The target is the bacterial putative Nudix hydrolase NudL.

Target sequence: MTSPGETSARENNLSPYSASDLRRRAAGTLLPDVPDGIFEPDQRSSRGDHELNPETGADGARDQIDRPAAVLIPVVDREPEATVLFTQRTDHLPNHAGQISFPGGKIEESDAGPRAAALRETEEEIGLASSLISPLGFLDIYQTGTGFRIAPMLGIVSAGFTLQPDPTEVADVFEVPLRFLMTVENHHKHSLFWRGRDRLYYAIPYGDRYIWGATAGIIRVLFERLYRKC

Starting minibinder sequence: SSKDIYDSIDPEIYEKLKRYMKALEENGEVTDEAVDYVRYLMEDEGLSLYQIMQKSYLVAKYNGYTPEFHRKFIGAVMRRVQ

Structure prediction before any mutation:
Amino acid sequence: MTSPGETSARENNLSPYSASDLRRRAAGTLLPDVPDGIFEPDQRSSRGDHELNPETGADGARDQIDRPAAVLIPVVDREPEATVLFTQRTDHLPNHAGQISFPGGKIEESDAGPRAAALRETEEEIGLASSLISPLGFLDIYQTGTGFRIAPMLGIVSAGFTLQPDPTEVADVFEVPLRFLMTVENHHKHSLFWRGRDRLYYAIPYGDRYIWGATAGIIRVLFERLYRKC
Amino acid sequence: SSKDIYDSIDPEIYEKLKRYMKALEENGEVTDEAVDYVRYLMEDEGLSLYQIMQKSYLVAKYNGYTPEFHRKFIGAVMRRVQ
């Protein structure tokens, strides 16, 4: 005889950190559409670099050219547990050379919205077709200290894809286990003196990759929204 | 592997950062030479902060230093590069 709790657990017994478990966690929790404020140039996001650096938030909020951007957080449906796909920018780009980030970029006037922008940029940068991506919704807008408001779209990617990274923009594409990223002990908080003040940031070192700054901050938001137990 | 590191980082940058990290380990503080070199990489060679962080992380990792040691190295250097 199975108790009600045991029956529910068995029926919903998804492997932890699987894509199916992520979909269950995301249901009813993420923003289904355009995040409020992404197009408001002076609206300050509730999430961003200012959470660690209150002075930057106050001063950085006076940057009047906060550009709307969208990224895809691409969760690859691998067995038994999912991974997250990242890009590393080439070393010779004028902006953000060498940065590890999610695929994405500015929202263009021709985009129907942040979802379309994230999907378009992903296909342009790494050749990942939108037909392989199942959008789950948006995390909170993430405001960077560098003048962007980022709409992070969570999406499940079917395994078996073939990528075509654009070598003028992307030096490498790699995957990190979702379990690793959602293990809070891997979220290191550090200080770096930069542009006249000490600035706190998250770092998530994985093998030879140093994921840090806004990218690690967005991973932290994902953890807090879907995986933190309290 | 060690040969893969030179595919990821210029050998001169690798060997200099390795030497400067050894000096930090031995002396407890970063040297003027380390600060001058990182300033040169950023100001004259145009390396971004992202590139400095990634390269210094790799050098620390491949020489058996912890992420905390990497943080100590880069934190001390960047405080003085400004």
């Amino acid at each position: 005889m199975t108790s009600p709790g045991e029956t529910s657990a068995r029926e919903n017994n998804l492997s932890p950190y699987s894509a199916s478990d992520l979909r269950r966690r995301a249901a009813g929790t993420l923003l289904p559409d355009v995040p409020d404020g992404i197009f408001e140039p002076d609206q300050r996001s509730s999430r961003g670099d200012h959470e660690l650096n209150p002075e930057t938030g106050a001063d950085g909020a006076r940057d009047q050219i906060d550009r709307p951007a969208a990224v895809l957080i691409p969760v690859v449906d691998r067995e038994p547990e999912a991974t997250v796909l990242f890009t590393q920018r080439t070393d010779h780009l004028p902006n953000h050379a060498g940065q590890i980030s999610f695929p994405g970029g500015k929202i263009e006037e021709s985009d129907a919205g942040p979802r379309a922008a994230a999907l378009r940029e992903t296909e342009e940068e790494i050749g990942l077709a939108s037909s392989l991506i199942s959008p789950l919704g948006f995390l909170d807008i993430y405001q960077t200290g560098t003048g962007f408001r980022i709409a992070p779209m969570l999406g499940i990617v079917s395994a078996g894809f073939t990528l075509q990274p654009d070598p003028t923009e992307v030096a490498d594409v790699f995957e990190v286990p979702l379990r690793f990223l959602m293990t809070v002990e891997n979220h290191h908080k550090h200080s770096l003196f930069w542009r006249g003040r000490d600035r706190l940031y998250y770092a998530i070192p994985y093998g030879d990759r140093y994921i840090w700054g806004a990218t690690a901050g967005i991973i932290r938001v994902l953890f807090e929204r879907l995986y933190r137990k309290c | 592997s060690s040969k893969d590191i030179y595919d990821s980082i210029d050998p001169e940058i690798y060997e200099k950062l390795k030497r400067y990290m050894k000096a930090l380990e031995e002396n407890g503080e970063v040297t003027d030479e380390a600060v001058d070199y990182v300033r040169y990489l950023m100001e004259d060679e145009g390396l971004s902060l992202y590139q400095i962080m990634q390269k210094s992380y790799l050098v620390a990792k491949y020489n058996g230093y912890t992420p905390e040691f990497h943080r100590k190295f880069i934190g001390a250097v960047m405080r003085r590069v400004q």

All structures and binding effects described here come from computation, not from experiment.

The first mutant is S8K, in helix 1 of the binder, where the serine has no steady contact with the target. It is predicted to bind more tightly than the starting design. The lysine forms a salt bridge with the target's D208, probably because it has the length and charge that serine lacks. This mutant becomes the baseline, the design that further swaps build on and are compared with.

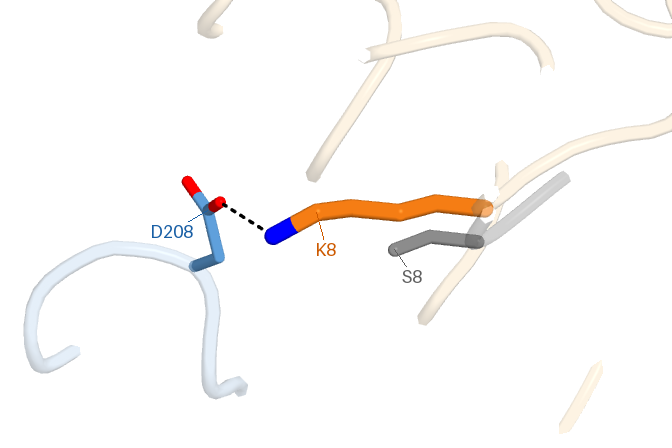
S8K beside the target's D208, with the old side chain gray, the new one orange and the target blue. Dashes in these pictures mark polar contacts in a single prediction; the description keeps to bonds found in a majority of the models.

Y50Q, in helix 4, replaces a tyrosine that hydrogen-bonds to the target's Q99 and lies against Q99 and W212. Predicted binding is essentially unchanged. Glutamine keeps both neighbours and hydrogen-bonds to W212 instead, which may make up for the lost ring. The baseline keeps Y50.

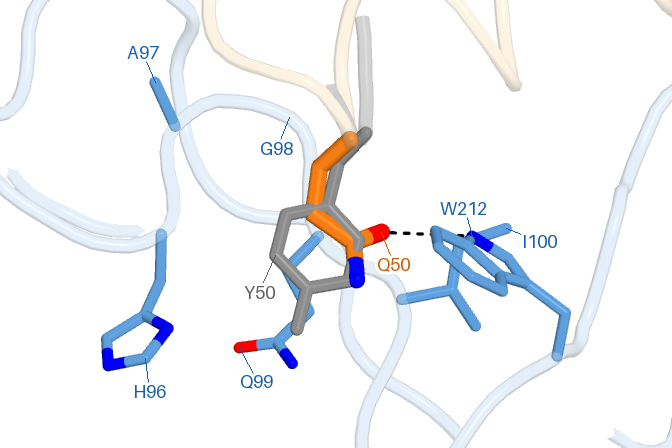
Y50Q with target residues H96 to I100 and W212.

S48E+R79A changes a loop serine that hydrogen-bonds to the target's A97 backbone, and a helix 5 arginine that touches the target's F193 and pairs with D198. The mutant is predicted to bind about as well as the baseline. Glutamate bonds to the target's H96 backbone instead, while alanine loses the salt bridge and only grazes F193. That bridge may be dispensable, unless the swaps offset each other. Neither is kept.

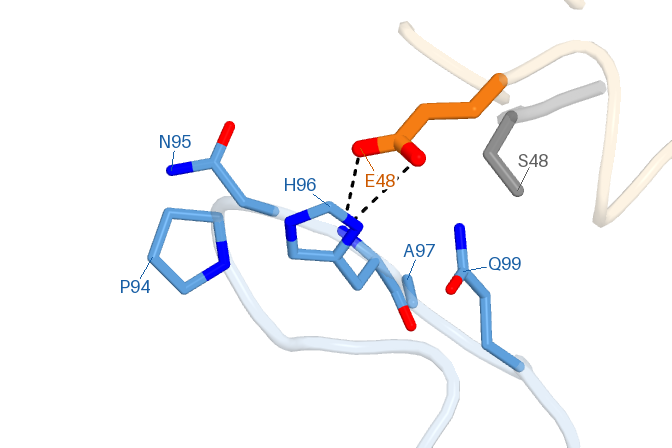
S48E near target residues P94 to A97 and Q99.

In L49I+Q54N, both in helix 4, the leucine sits against the target's L192, W194 and W212, and the glutamine hydrogen-bonds to the target backbone at D208 and Y210. Predicted binding is stronger, and both swaps enter the baseline. Isoleucine covers the same hydrophobic patch, while asparagine bonds to the backbone of the target's G98. The binder's S48 and Q51 also gain packing against the target's A97 and D91, respectively. The helix may seat better against this region, though neither swap can be credited alone.

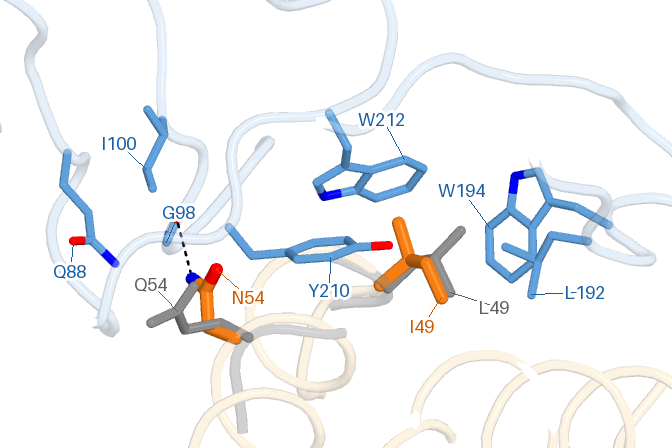
L49I+Q54N among target residues Q88, G98, I100, L192, W194, Y210 and W212.

N54V exchanges that asparagine, bonded to the target's G98, for a branched nonpolar residue. Predicted binding is much weaker, so N54 stays. Valine only brushes the target's Q88, Y210 and W212, and the binder's S48 and Y50 lose their hydrogen bonds to the target's A97 and H96. New contacts elsewhere, including a salt bridge from binder K55 to target D91, do not compensate. Position 54 seems to need a polar group that can engage the target's backbone.

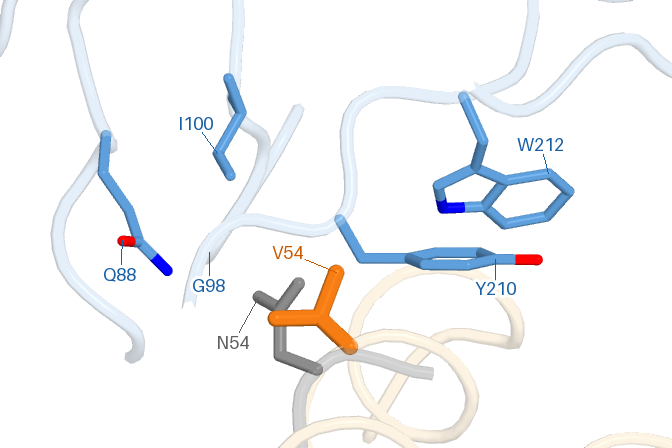
N54V with target residues Q88, G98, I100, Y210 and W212.

Y50H+K55E alters two helix 4 residues. The tyrosine now hydrogen-bonds to the target's H96 and also touches G98, Q99 and W212, while the lysine has no lasting partner. This mutant is predicted to bind more weakly and is dropped. Histidine holds on to Q99 and W212, and glutamate takes over H96. The binder's G46 and L47 gain contacts, but its S48 and Q51 lose hydrogen bonds to the target's A97 and D91, suggesting an unfavourable shift along that target loop.

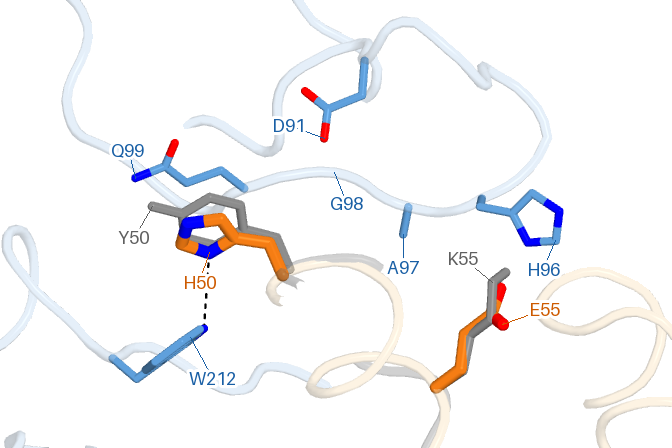
Y50H+K55E with target residues D91, H96 to Q99 and W212.

G75Y+M78G moves bulk along helix 5, where the glycine scarcely reaches the target's L192 and the methionine rests on L192 and W194. Predicted binding stays level. Tyrosine spreads over the target's S191, L192 and F193 and hydrogen-bonds to D198, but the methionine's packing disappears, as does the salt bridge from the binder's R79. Gains and losses plausibly cancel, and the baseline stands.

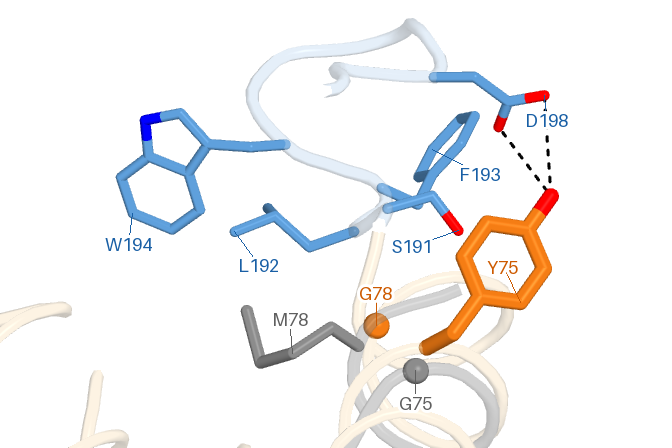
G75Y+M78G facing target residues S191 to W194 and D198.

K3H swaps a helix 1 lysine that makes no regular contact with the target. Predicted binding hardly moves, and the swap is left out. Although the binder's K8 gains packing against the target's D208, the histidine finds no partner, as expected for a position away from the interface.

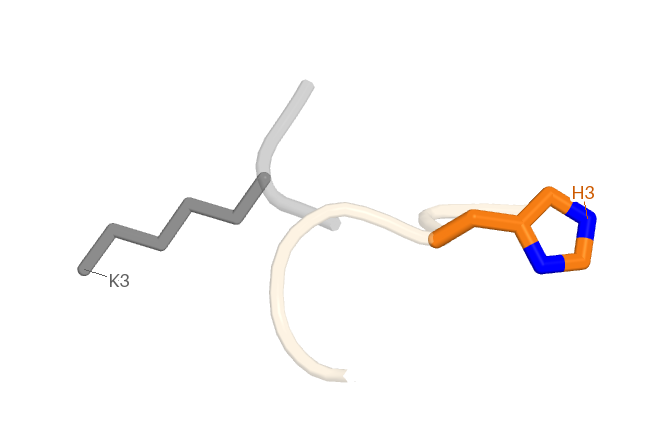
K3H, with the old binder laid onto the new pose and no target residue close enough to draw.

I49M revisits the binder residue lying against the target's L192, W194 and W212. The mutant is predicted to bind about equally well, so I49 remains. Methionine touches the same residues, although the binder's Y50 loses its hydrogen bond to the target's H96. The patch appears to accept nonpolar side chains of several shapes.

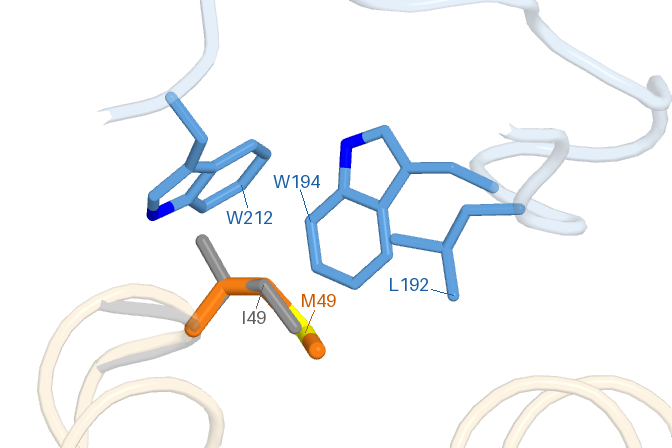
I49M against target residues L192, W194 and W212.

M42V+M53F replaces a helix 3 methionine that touches the target's W194 and a helix 4 methionine nestled among the target's Y201, Y210 and W212. The pair is predicted to bind far more weakly and is discarded. Valine falls short of W194. Phenylalanine keeps the aromatic neighbours and reaches the target's L192, which the binder's I49 and I74 no longer touch. The cost could come from the lost W194 contact, from a rigid ring crowding a site suited to a flexible chain, or from both.

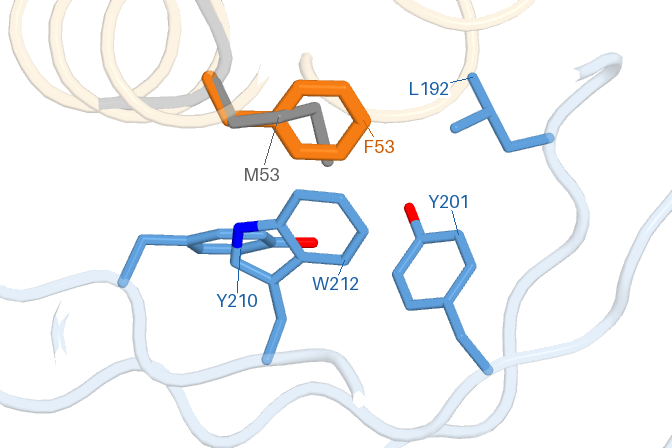
M53F among target residues L192, Y201, Y210 and W212.

In Q51I+Y62A, both in helix 4, the glutamine hydrogen-bonds to the side chain and backbone of the target's D91 and touches A97, and the tyrosine hydrogen-bonds to the target's D208. Predicted binding is weaker, and neither swap is kept. Isoleucine still lies against D91 and A97, but its side chain cannot hydrogen-bond, and alanine loses touch with the target. Depriving these aspartates of donors is the likely cost, though each swap's share is unknown.

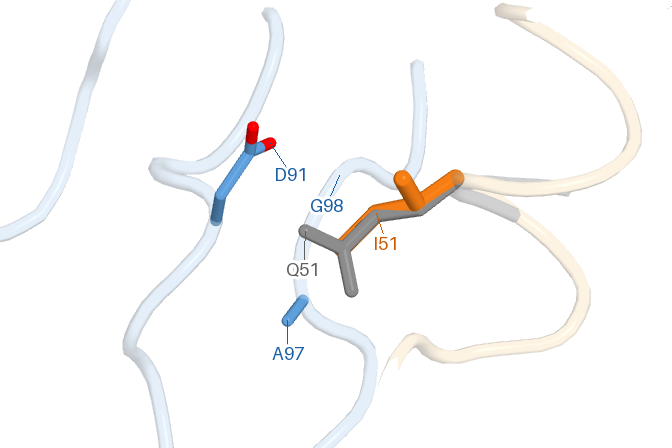
Q51I beside target residues D91, A97 and G98.

Y50H+Y57H changes the binder tyrosine at the target's H96, G98, Q99 and W212, along with another in helix 4 that covers the target's P205 and D208 to Y210 and bonds to the G207 backbone. Predicted binding is comparable, and the baseline keeps both tyrosines. H50 preserves the packing without the H96 hydrogen bond, while H57 gives up P205 but bonds to the backbone at G207 and R209. Smaller polar rings seem adequate. That casts suspicion on K55E in Y50H+K55E, without isolating it.

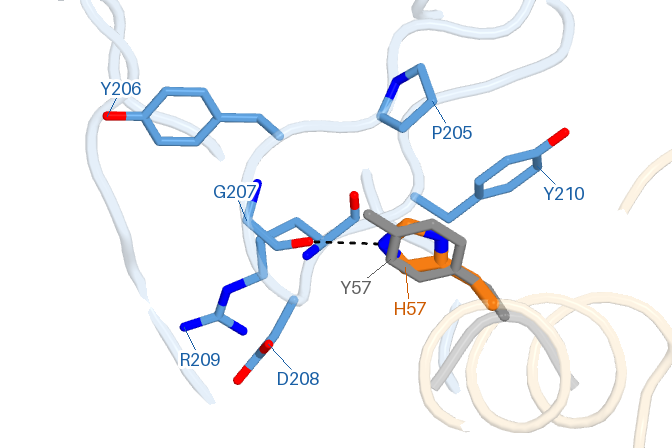
Y57H alongside target residues P205 to Y210.

K61R replaces a helix 4 lysine that touches the target's G207 and forms a salt bridge with D208. There is no appreciable change in predicted binding, and K61 stays. Arginine retains both contacts and adds a hydrogen bond to the G207 backbone, so the shared positive charge is probably what counts.

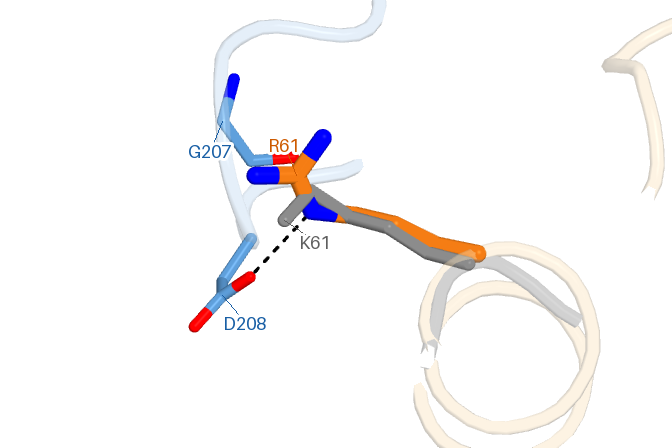
K61R with target residues G207 and D208.

M78L alters the helix 5 methionine resting on the target's L192 and W194. It is predicted to bind much like the baseline and is not adopted. Leucine touches only L192, which the binder's I49 and I74 lose, while the binder's Q82 gains a hydrogen bond to the target's R195 backbone. This part of the interface seems able to rearrange at little cost.

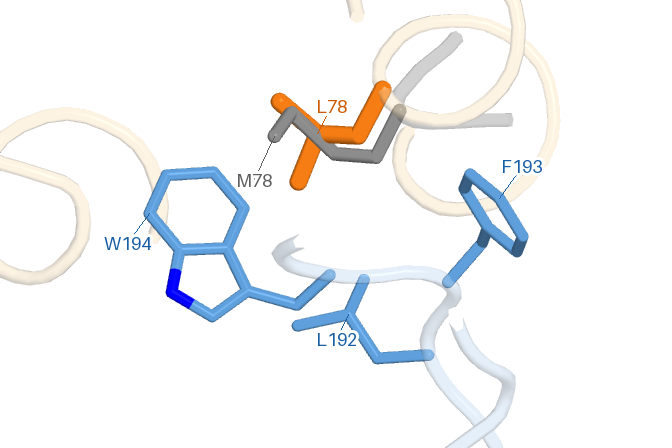
M78L near target residues L192, F193 and W194.

R71A trims a helix 5 arginine that lies against the target's H190 and hydrogen-bonds to it. The mutant is predicted to bind more tightly and becomes the baseline. Alanine still touches H190, the binder's P67 and E68 now reach the target's H188, and the binder's K8 gains packing against the target's D208. Removing the long side chain may let helix 5 settle closer, outweighing the lost hydrogen bond.

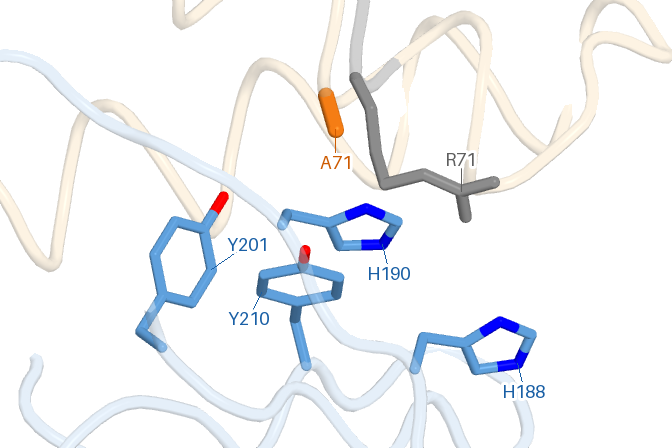
R71A with target residues H188, H190, Y201 and Y210.

The best design of the series is S8K+L49I+Q54N+R71A. It is predicted to bind far more tightly than the start, and its interface is modelled with confidence.

Final sequence: SSKDIYDKIDPEIYEKLKRYMKALEENGEVTDEAVDYVRYLMEDEGLSIYQIMNKSYLVAKYNGYTPEFHAKFIGAVMRRVQ

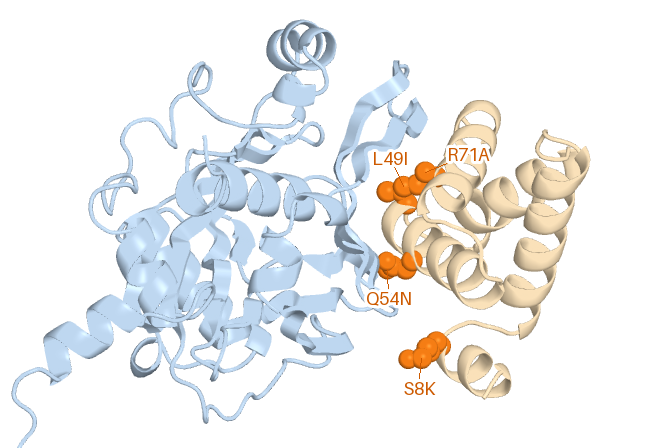
The final complex, with the target pale blue, the binder pale orange and side chains that differ from the start as orange spheres.

The predictions favour a binder whose helix 4 carries the interface, with a nonpolar centre and polar contacts around it. Binder position 49 suits an aliphatic side chain against the target's L192, W194 and W212, and position 53 suits methionine among the target's Y201, Y210 and W212. Amides are favoured at binder positions 51 and 54, with glutamine bonding to the target's D91 and asparagine to its G98 backbone. The target's D208 is best met by positive charges at binder positions 8 and 61 and a tyrosine at 62. Binder positions 50 and 57 take tyrosine or histidine, and 50 also accepts glutamine. On helix 5, alanine is preferred to arginine at 71, while 78 and 79 appear more forgiving.

Above all, the predictions argue against valine at binder position 54 and against M42V+M53F, and less strongly against Q51I+Y62A and Y50H+K55E. An added hydrogen bond, as in K61R, does not by itself ensure stronger predicted binding.